# Side-chain substitutions in a minibinder against a DUF7668 protein

The starting design is a 71-residue helical minibinder against a DUF7668 domain-containing protein from Bacillota. Its first helix lies along a target helix and neighboring loops, while its third helix and tail reach across the target's strands.

Target sequence: MLKRVLGKEEDMIRAFAKEIVDSIADGRYEEIARNVDDMQNWDIELLKEVIESFKEDNEFEQIDRFDVECTFRPVYKDGSVYQQESFYHFNDGSGIAYEYALTTDGEPNDLTLSVEFHVEGDYLKVIFESGITVL

Starting binder: MSNRIMLKMLRVAFENMGSEPLPELGAEVEAALVAAEADPDSDELVRAAHRAVIRYRDRYFAQRKNFKLRR

Backbone model:
């Protein structure tokens, strides 16, 4: 659980995301599971299979570490610009969904980290809803 | 990503959302996943399952923006 600081929730989420993305880059999958409150139907073996199979199939040597500047800005077919990270606040105030586009050599690699942060009193509960996907 | 790993990922994502919020669309996703899981070498069936899960997720996420209660 992440202890909430008023007005700092997005900064806390970004700091958490940095730890997860850096763990992916380092191949430290156990660390990912240790930092998540509810893995739901994900487990360490599936995380490893998804990431390593993806790297092998695309001949990627690495997944980049977290880009604190979030400088990646892909352009969709319709000309709109995508941000590397996105925060979605639930309408009822119960949580925040966070998405971060993973990169290799500064270019999009089509994997997305997708994690939810549910408000529980003074804490955010970390839920690995979509996890690491191509959705 | 191999079709086998793609289907595992799609299955987990769908199971985490559940079919209860959108039961008719969820039944369509389940059928597409089952078909692809029975013939994972079919790129067409795997792509159909992938599209079905994306469509379900988009509707599920949009509904949650109006959802009153989460645990």
């Amino acid at each position: 659980m992440l202890k909430r600081v008023l007005g700092k929730e997005e900064d806390m989420i970004r700091a958490f995301a940095k730890e997860i993305v850096d763990s992916i880059a380092d191949g430290r999958y156990e660390e990912i599971a240790r930092n998540v409150d509810d893995m739901q139907n994900w487990d360490i073996e599936l995380l490893k299979e998804v990431i390593e199979s993806f790297k092998e199939d695309n001949e990627f040597e690495q997944i980049d570490r977290f880009d604190v500047e979030c400088t990646f800005r892909p352009v969709y077919k319709d000309g709109s610009v995508y941000q590397q990270e996105s925060f979605y606040h639930f309408n009822d105030g119960s949580g925040i969904a966070y998405e971060y586009a993973l990169t290799t050599d500064g270019e999009p690699n089509d994997l997305t980290l997708s994690v939810e942060f549910h408000v529980e009193g003074d804490y955010l509960k970390v839920i690995f809803e979509s996890g690491i996907t191509v959705l | 990503m191999s079709n086998r790993i793609m289907l595992k990922m799609l299955r987990v994502a769908f199971e985490n959302m559940g079919s209860e919020p959108l039961p008719e669309l969820g039944a369509e996703v389940e059928a597409a996943l089952v078909a692809a899981e029975a013939d994972p070498d079919s790129d067409e069936l795997v792509r159909a399952a992938h599209r079905a899960v994306i469509r379900y997720r988009d509707r599920y996420f949009a509904q949650r923006k109006n959802f009153k209660l989460r645990r």

Binder I5, M9 and V12 cover a largely nonpolar patch that includes target W42, L46 and V50. Binder R57 and R64 form salt bridges with target E99 and E116, respectively. All structures and binding changes here are computed by a model, not measured.

## Variant 1: I5->Y

Binder I5, in helix 1, rests against target E49, V50 and S53. With tyrosine, predicted binding is much weaker. No reliable pose emerges, so one can only infer that the ring is too bulky here. Isoleucine stays.

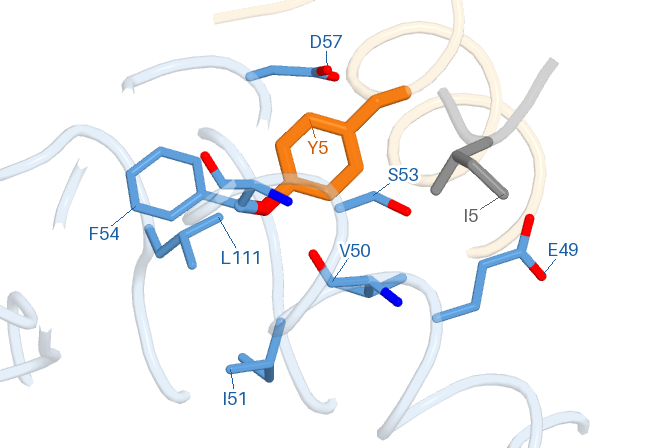
I5->Y near target E49, V50 and S53, with the old side chain gray, the new one orange and target residues blue. Here and below, any dashes link polar atoms that lie close in one sampled model; only those that persist from model to model count as bonds in the text.

## Variant 2: N16->D

Farther along helix 1, N16 touches target Q40 and hydrogen-bonds to N41 and the E129 backbone. Aspartate leaves predicted binding about the same and is not kept. The E129 bond goes, but the surviving Q40 and N41 contacts may be enough.

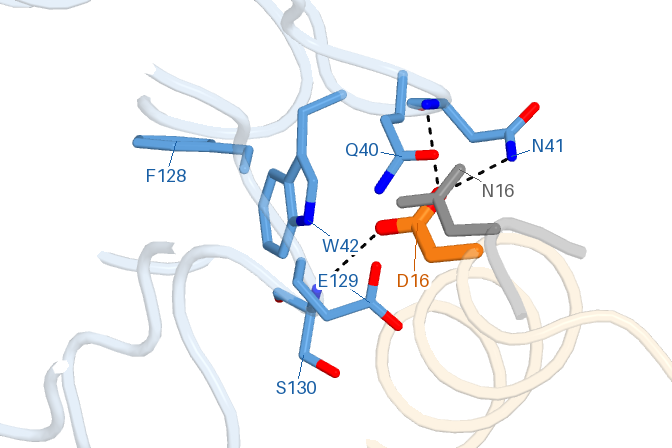
N16->D beside target Q40, N41 and E129.

## Variant 3: A13->N

A13, in helix 1, only grazes target L135. Predicted binding is much stronger with asparagine, making this the best design so far.

The amide hydrogen-bonds to target T133 and the backbones of S130 and I132, probably satisfying polar groups that alanine could not. Other contacts rearrange, with binder R57 gaining a bond to target S114.

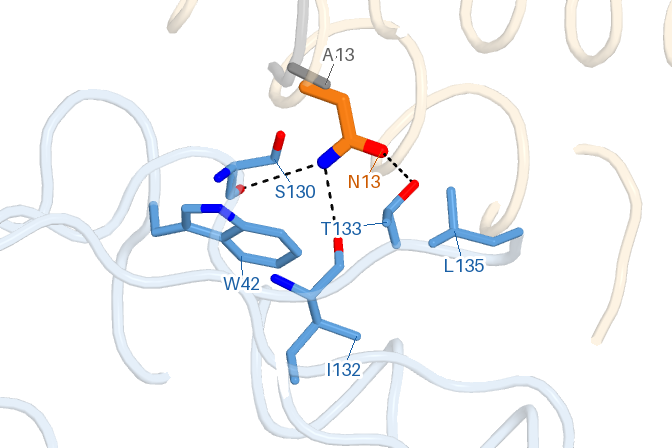
A13->N among target S130, I132 and T133.

## Variant 4: M1->I

The binder's first residue lies against target V50 and F54, its backbone bonded to D57. Isoleucine makes no real difference to predicted binding, so methionine remains. Only the F54 contact survives, though gains such as a salt bridge from binder R4 to target E49 may compensate.

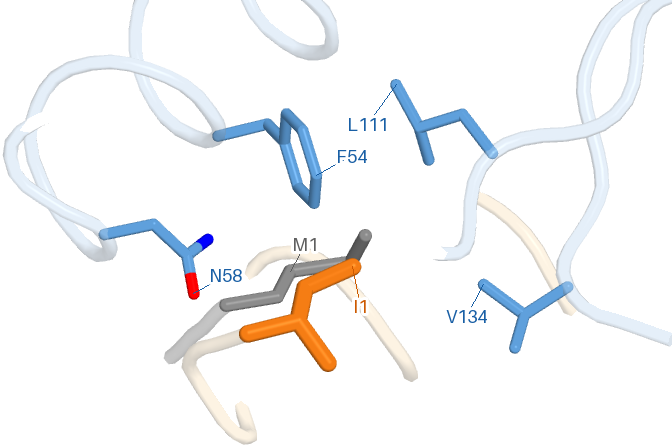
M1->I near target F54, with the old binder laid onto the new pose.

## Variant 5: S2->R

In the binder's opening loop, S2 bonds through its backbone to target S53 and D57. Predicted binding holds steady with arginine, which is not adopted. It trades the S53 bond for a salt bridge to D57, perhaps too exposed to water to add much.

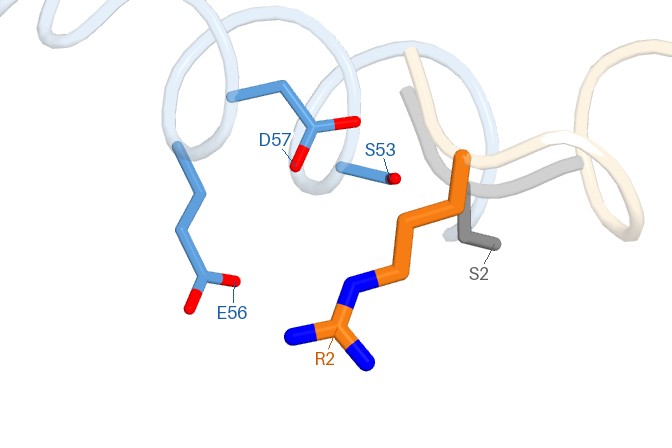
S2->R beside target S53, E56 and D57.

## Variant 6: K8->F

K8, in helix 1, leans on target L46 and pairs with E49. Phenylalanine weakens predicted binding and is dropped. The ring scarcely reaches E49, and the pose shifts. Lysine probably fits because it offers both a flexible hydrocarbon stem and a positive tip.

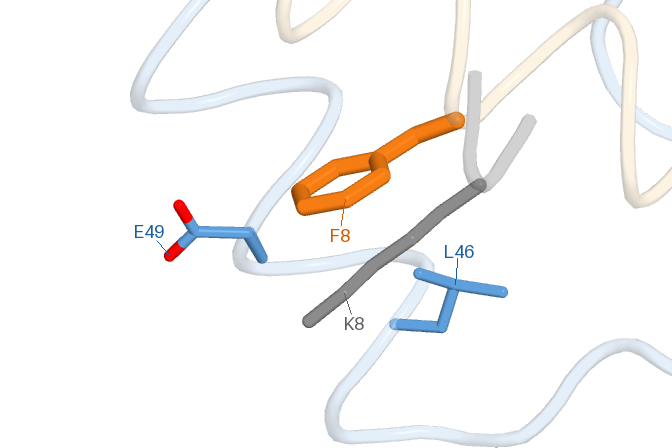
K8->F beside target L46 and E49.

## Variant 7: I5->K

Lysine replaces the helix 1 isoleucine that meets target E49, V50 and S53. Predicted binding is weaker, so I5 stays. Of those partners, lysine keeps only S53, suggesting that lost nonpolar packing is the cost.

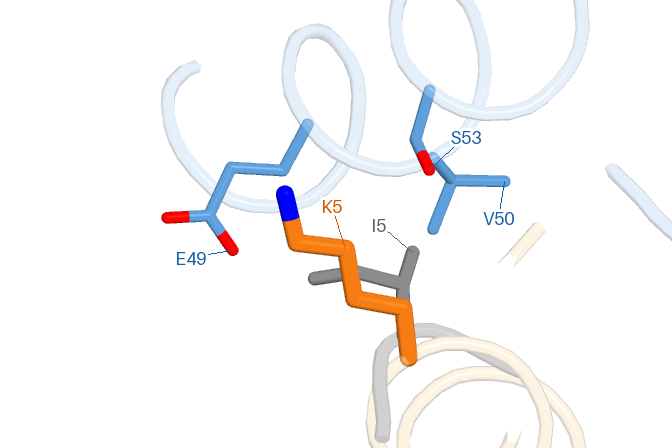
I5->K facing target E49, V50 and S53.

## Variant 8: F67->Y

F67, in the binder's tail, has no consistent target partner. Tyrosine gives stronger predicted binding and joins N13 in the best design so far. Its ring settles against target Y88. The hydroxyl may favor that placement, although no new hydrogen bond appears.

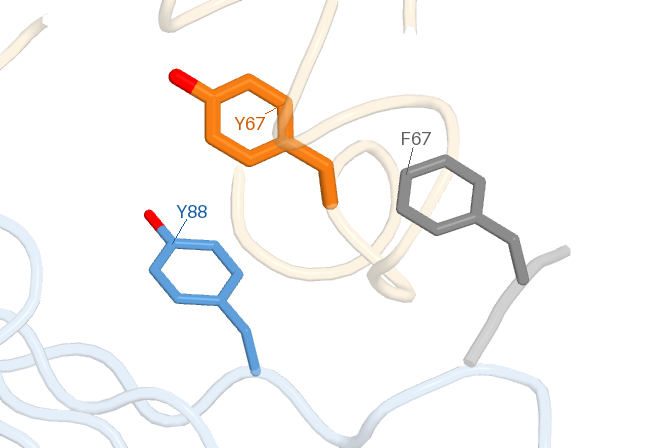
F67->Y near target Y88, with the old binder laid onto the new pose.

## Variant 9: R57->Y

From helix 3, R57 forms a salt bridge with target E99, hydrogen-bonds to S114 and S130, and touches L135. Swapping in tyrosine makes predicted binding weaker, and arginine is retained. Tyrosine packs here and bonds to E99 and S114, but apparently cannot replace the charge pair.

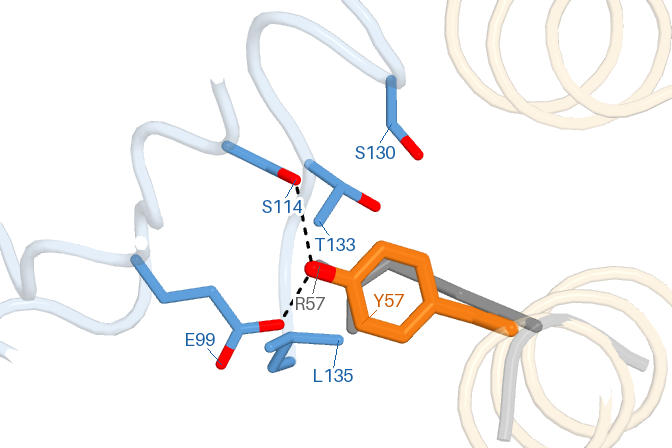
R57->Y among target E99, S114 and S130.

## Variant 10: N66->I

Tail residue N66 shares a backbone-to-backbone hydrogen bond with target H89. Predicted binding is essentially unchanged with isoleucine, which is not carried forward. It makes no lasting contact, so this position seems to contribute little in this design.

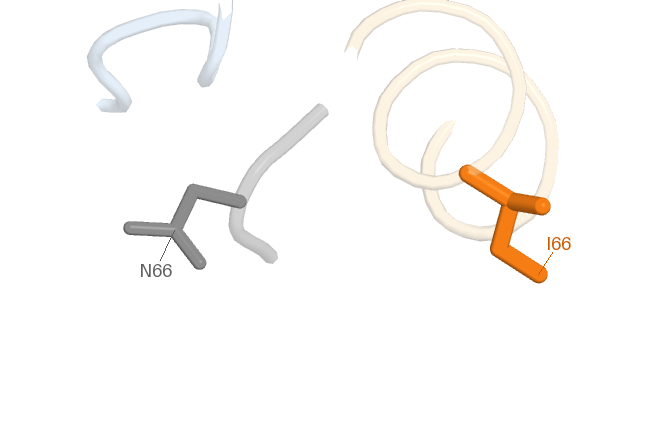
N66->I, with the old binder laid onto the new pose and no target residue close enough to draw.

## Variant 11: R57->F

Phenylalanine now replaces the arginine that engages target E99, S114, S130 and L135. The result is much weaker predicted binding, and R57 stays. The ring only brushes the three polar residues. Lacking both arginine's charge and tyrosine's hydroxyl, it likely leaves them without a partner.

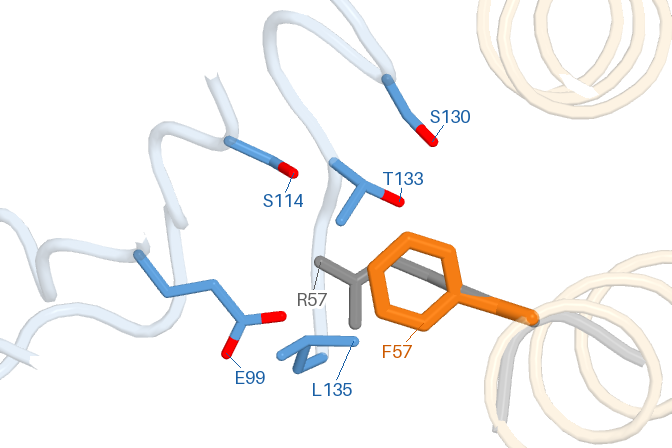
R57->F among target E99, S114 and S130.

## Variant 12: I5->K

Lysine is tried at binder position 5 again, now with Y67 present and I5 still against target E49, V50 and S53. Predicted binding is much weaker, and the substitution is discarded. Lysine touches S53 and even forms a salt bridge with E49, but again loses V50. Charge pairing seems a poor exchange for that packing.

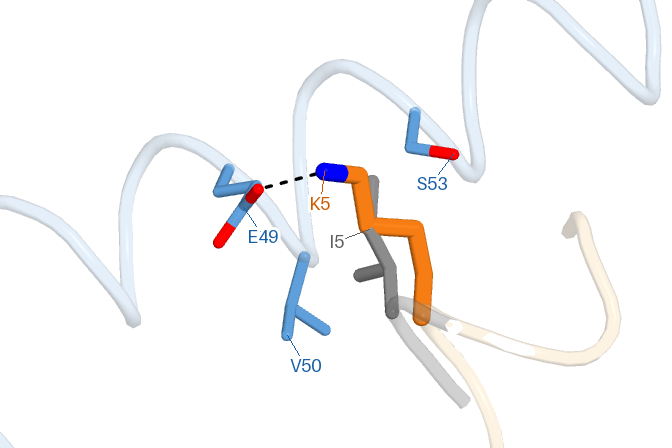
I5->K beside target E49, V50 and S53.

## Variant 13: K65->M

In the binder's tail, K65 lies across target Y88, F90 and A97 and pairs with E116. Methionine strengthens predicted binding and enters the best design so far.

The salt bridge goes while the packing remains, and binder N66 gains contact with target Y88. This largely nonpolar patch probably prefers an uncharged chain of similar reach.

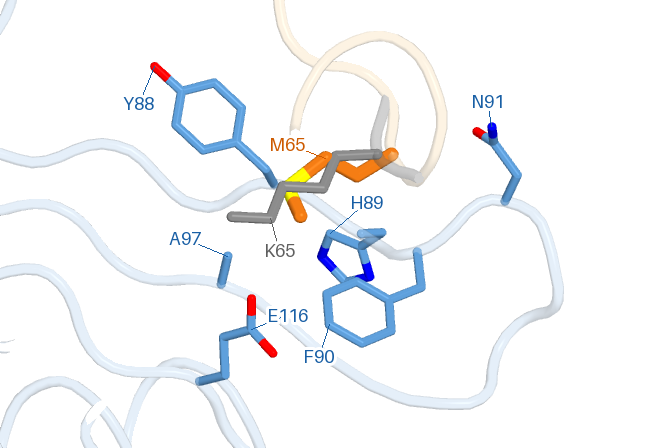
K65->M among target Y88, F90, A97 and E116.

## Variant 14: M17->V

M17, in helix 1, makes only glancing contact with target E129. Predicted binding hardly moves with valine, so M17 remains. Valine is equally peripheral, and new contacts elsewhere, including binder R70 with target Y76 and S80, bring no evident benefit.

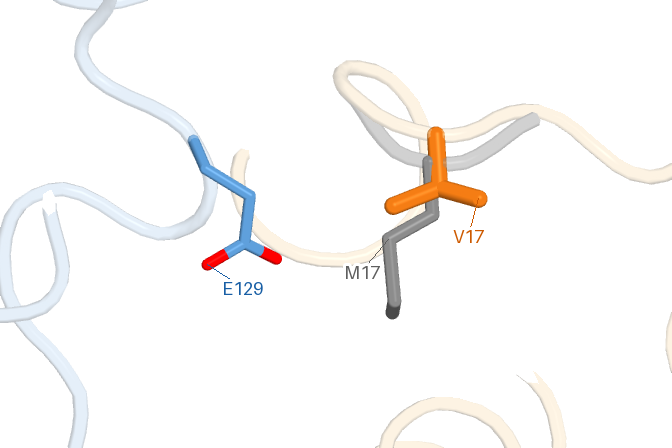
M17->V near target E129.

## Variant 15: F61->P

F61, in helix 3, sits against target E129. Proline yields weaker predicted binding and is set aside. That contact disappears, as does the bond from binder R57 to target S114. Proline lacks a backbone NH and may also distort the helix.

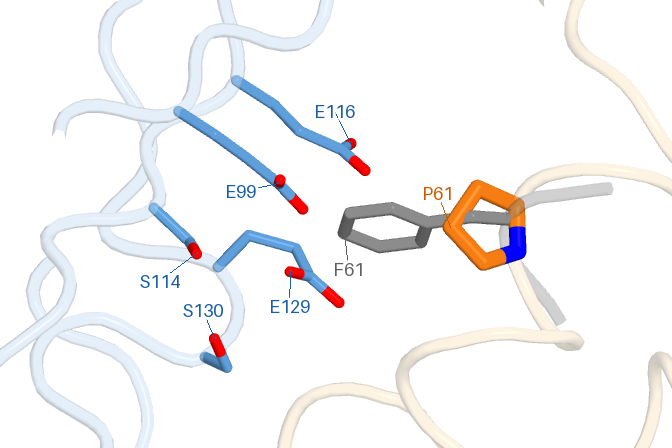
F61->P near target E116, E129 and S130.

## Variant 16: M65->D

Aspartate replaces the tail methionine covering target Y88, F90 and A97. Predicted binding becomes much weaker, so M65 is kept. Only the F90 contact persists. Aspartate is probably too short and polar for the patch, and target E116 may repel it.

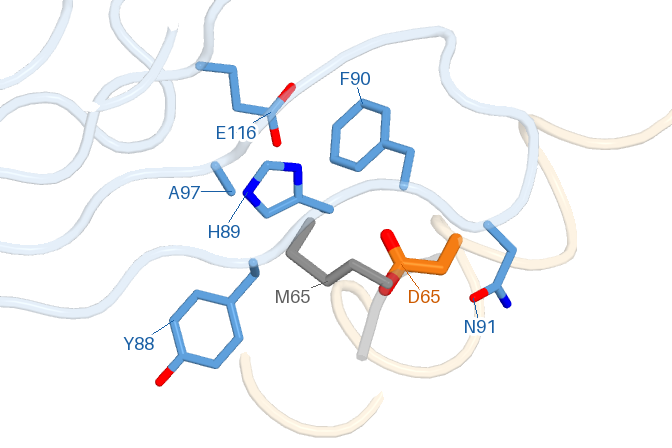
M65->D among target Y88, F90, A97 and E116.

## The final design and what the target favors

The best design overall is variant 13, carrying A13->N + F67->Y + K65->M. Its predicted binding is much stronger than the starting design's, and its interface is modelled with confidence.

Final binder: MSNRIMLKMLRVNFENMGSEPLPELGAEVEAALVAAEADPDSDELVRAAHRAVIRYRDRYFAQRMNYKLRR

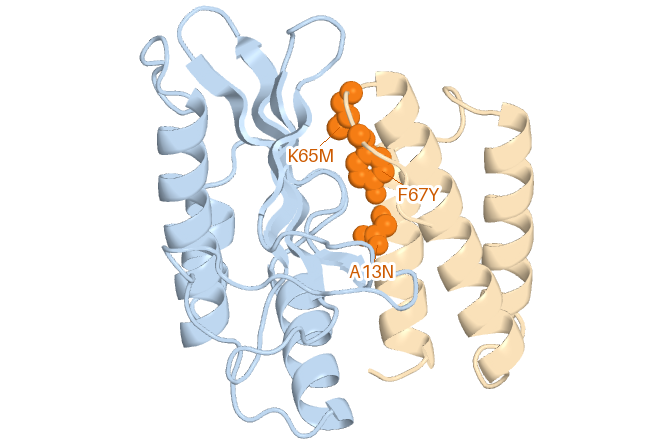
The final complex, with the target pale blue, the binder pale orange and side chains that differ from the start as orange spheres.

Along binder helix 1, the predictions favor a compact nonpolar side chain at 5 against target V50, lysine at 8 beside target L46 and E49, and asparagine at 13 to bond with the target backbone at S130 and I132. Binder M9 and V12 also pack here but were never varied.

In helix 3 and the tail, they favor arginine at 57 for target E99, phenylalanine over proline at 61, a long nonpolar chain at 65 over target Y88, F90 and A97, and tyrosine at 67 against Y88. Binder positions 1, 2, 16, 17 and 66 each tolerate the one substitution tried.

The predictions argue against tyrosine or lysine at 5, aromatic rings replacing the charges at 8 and 57, proline in helix 3, and a short acid at 65. Judge a salt bridge by its surroundings: it appears valuable at 57, whereas nonpolar packing seems to matter more at 5 and 65.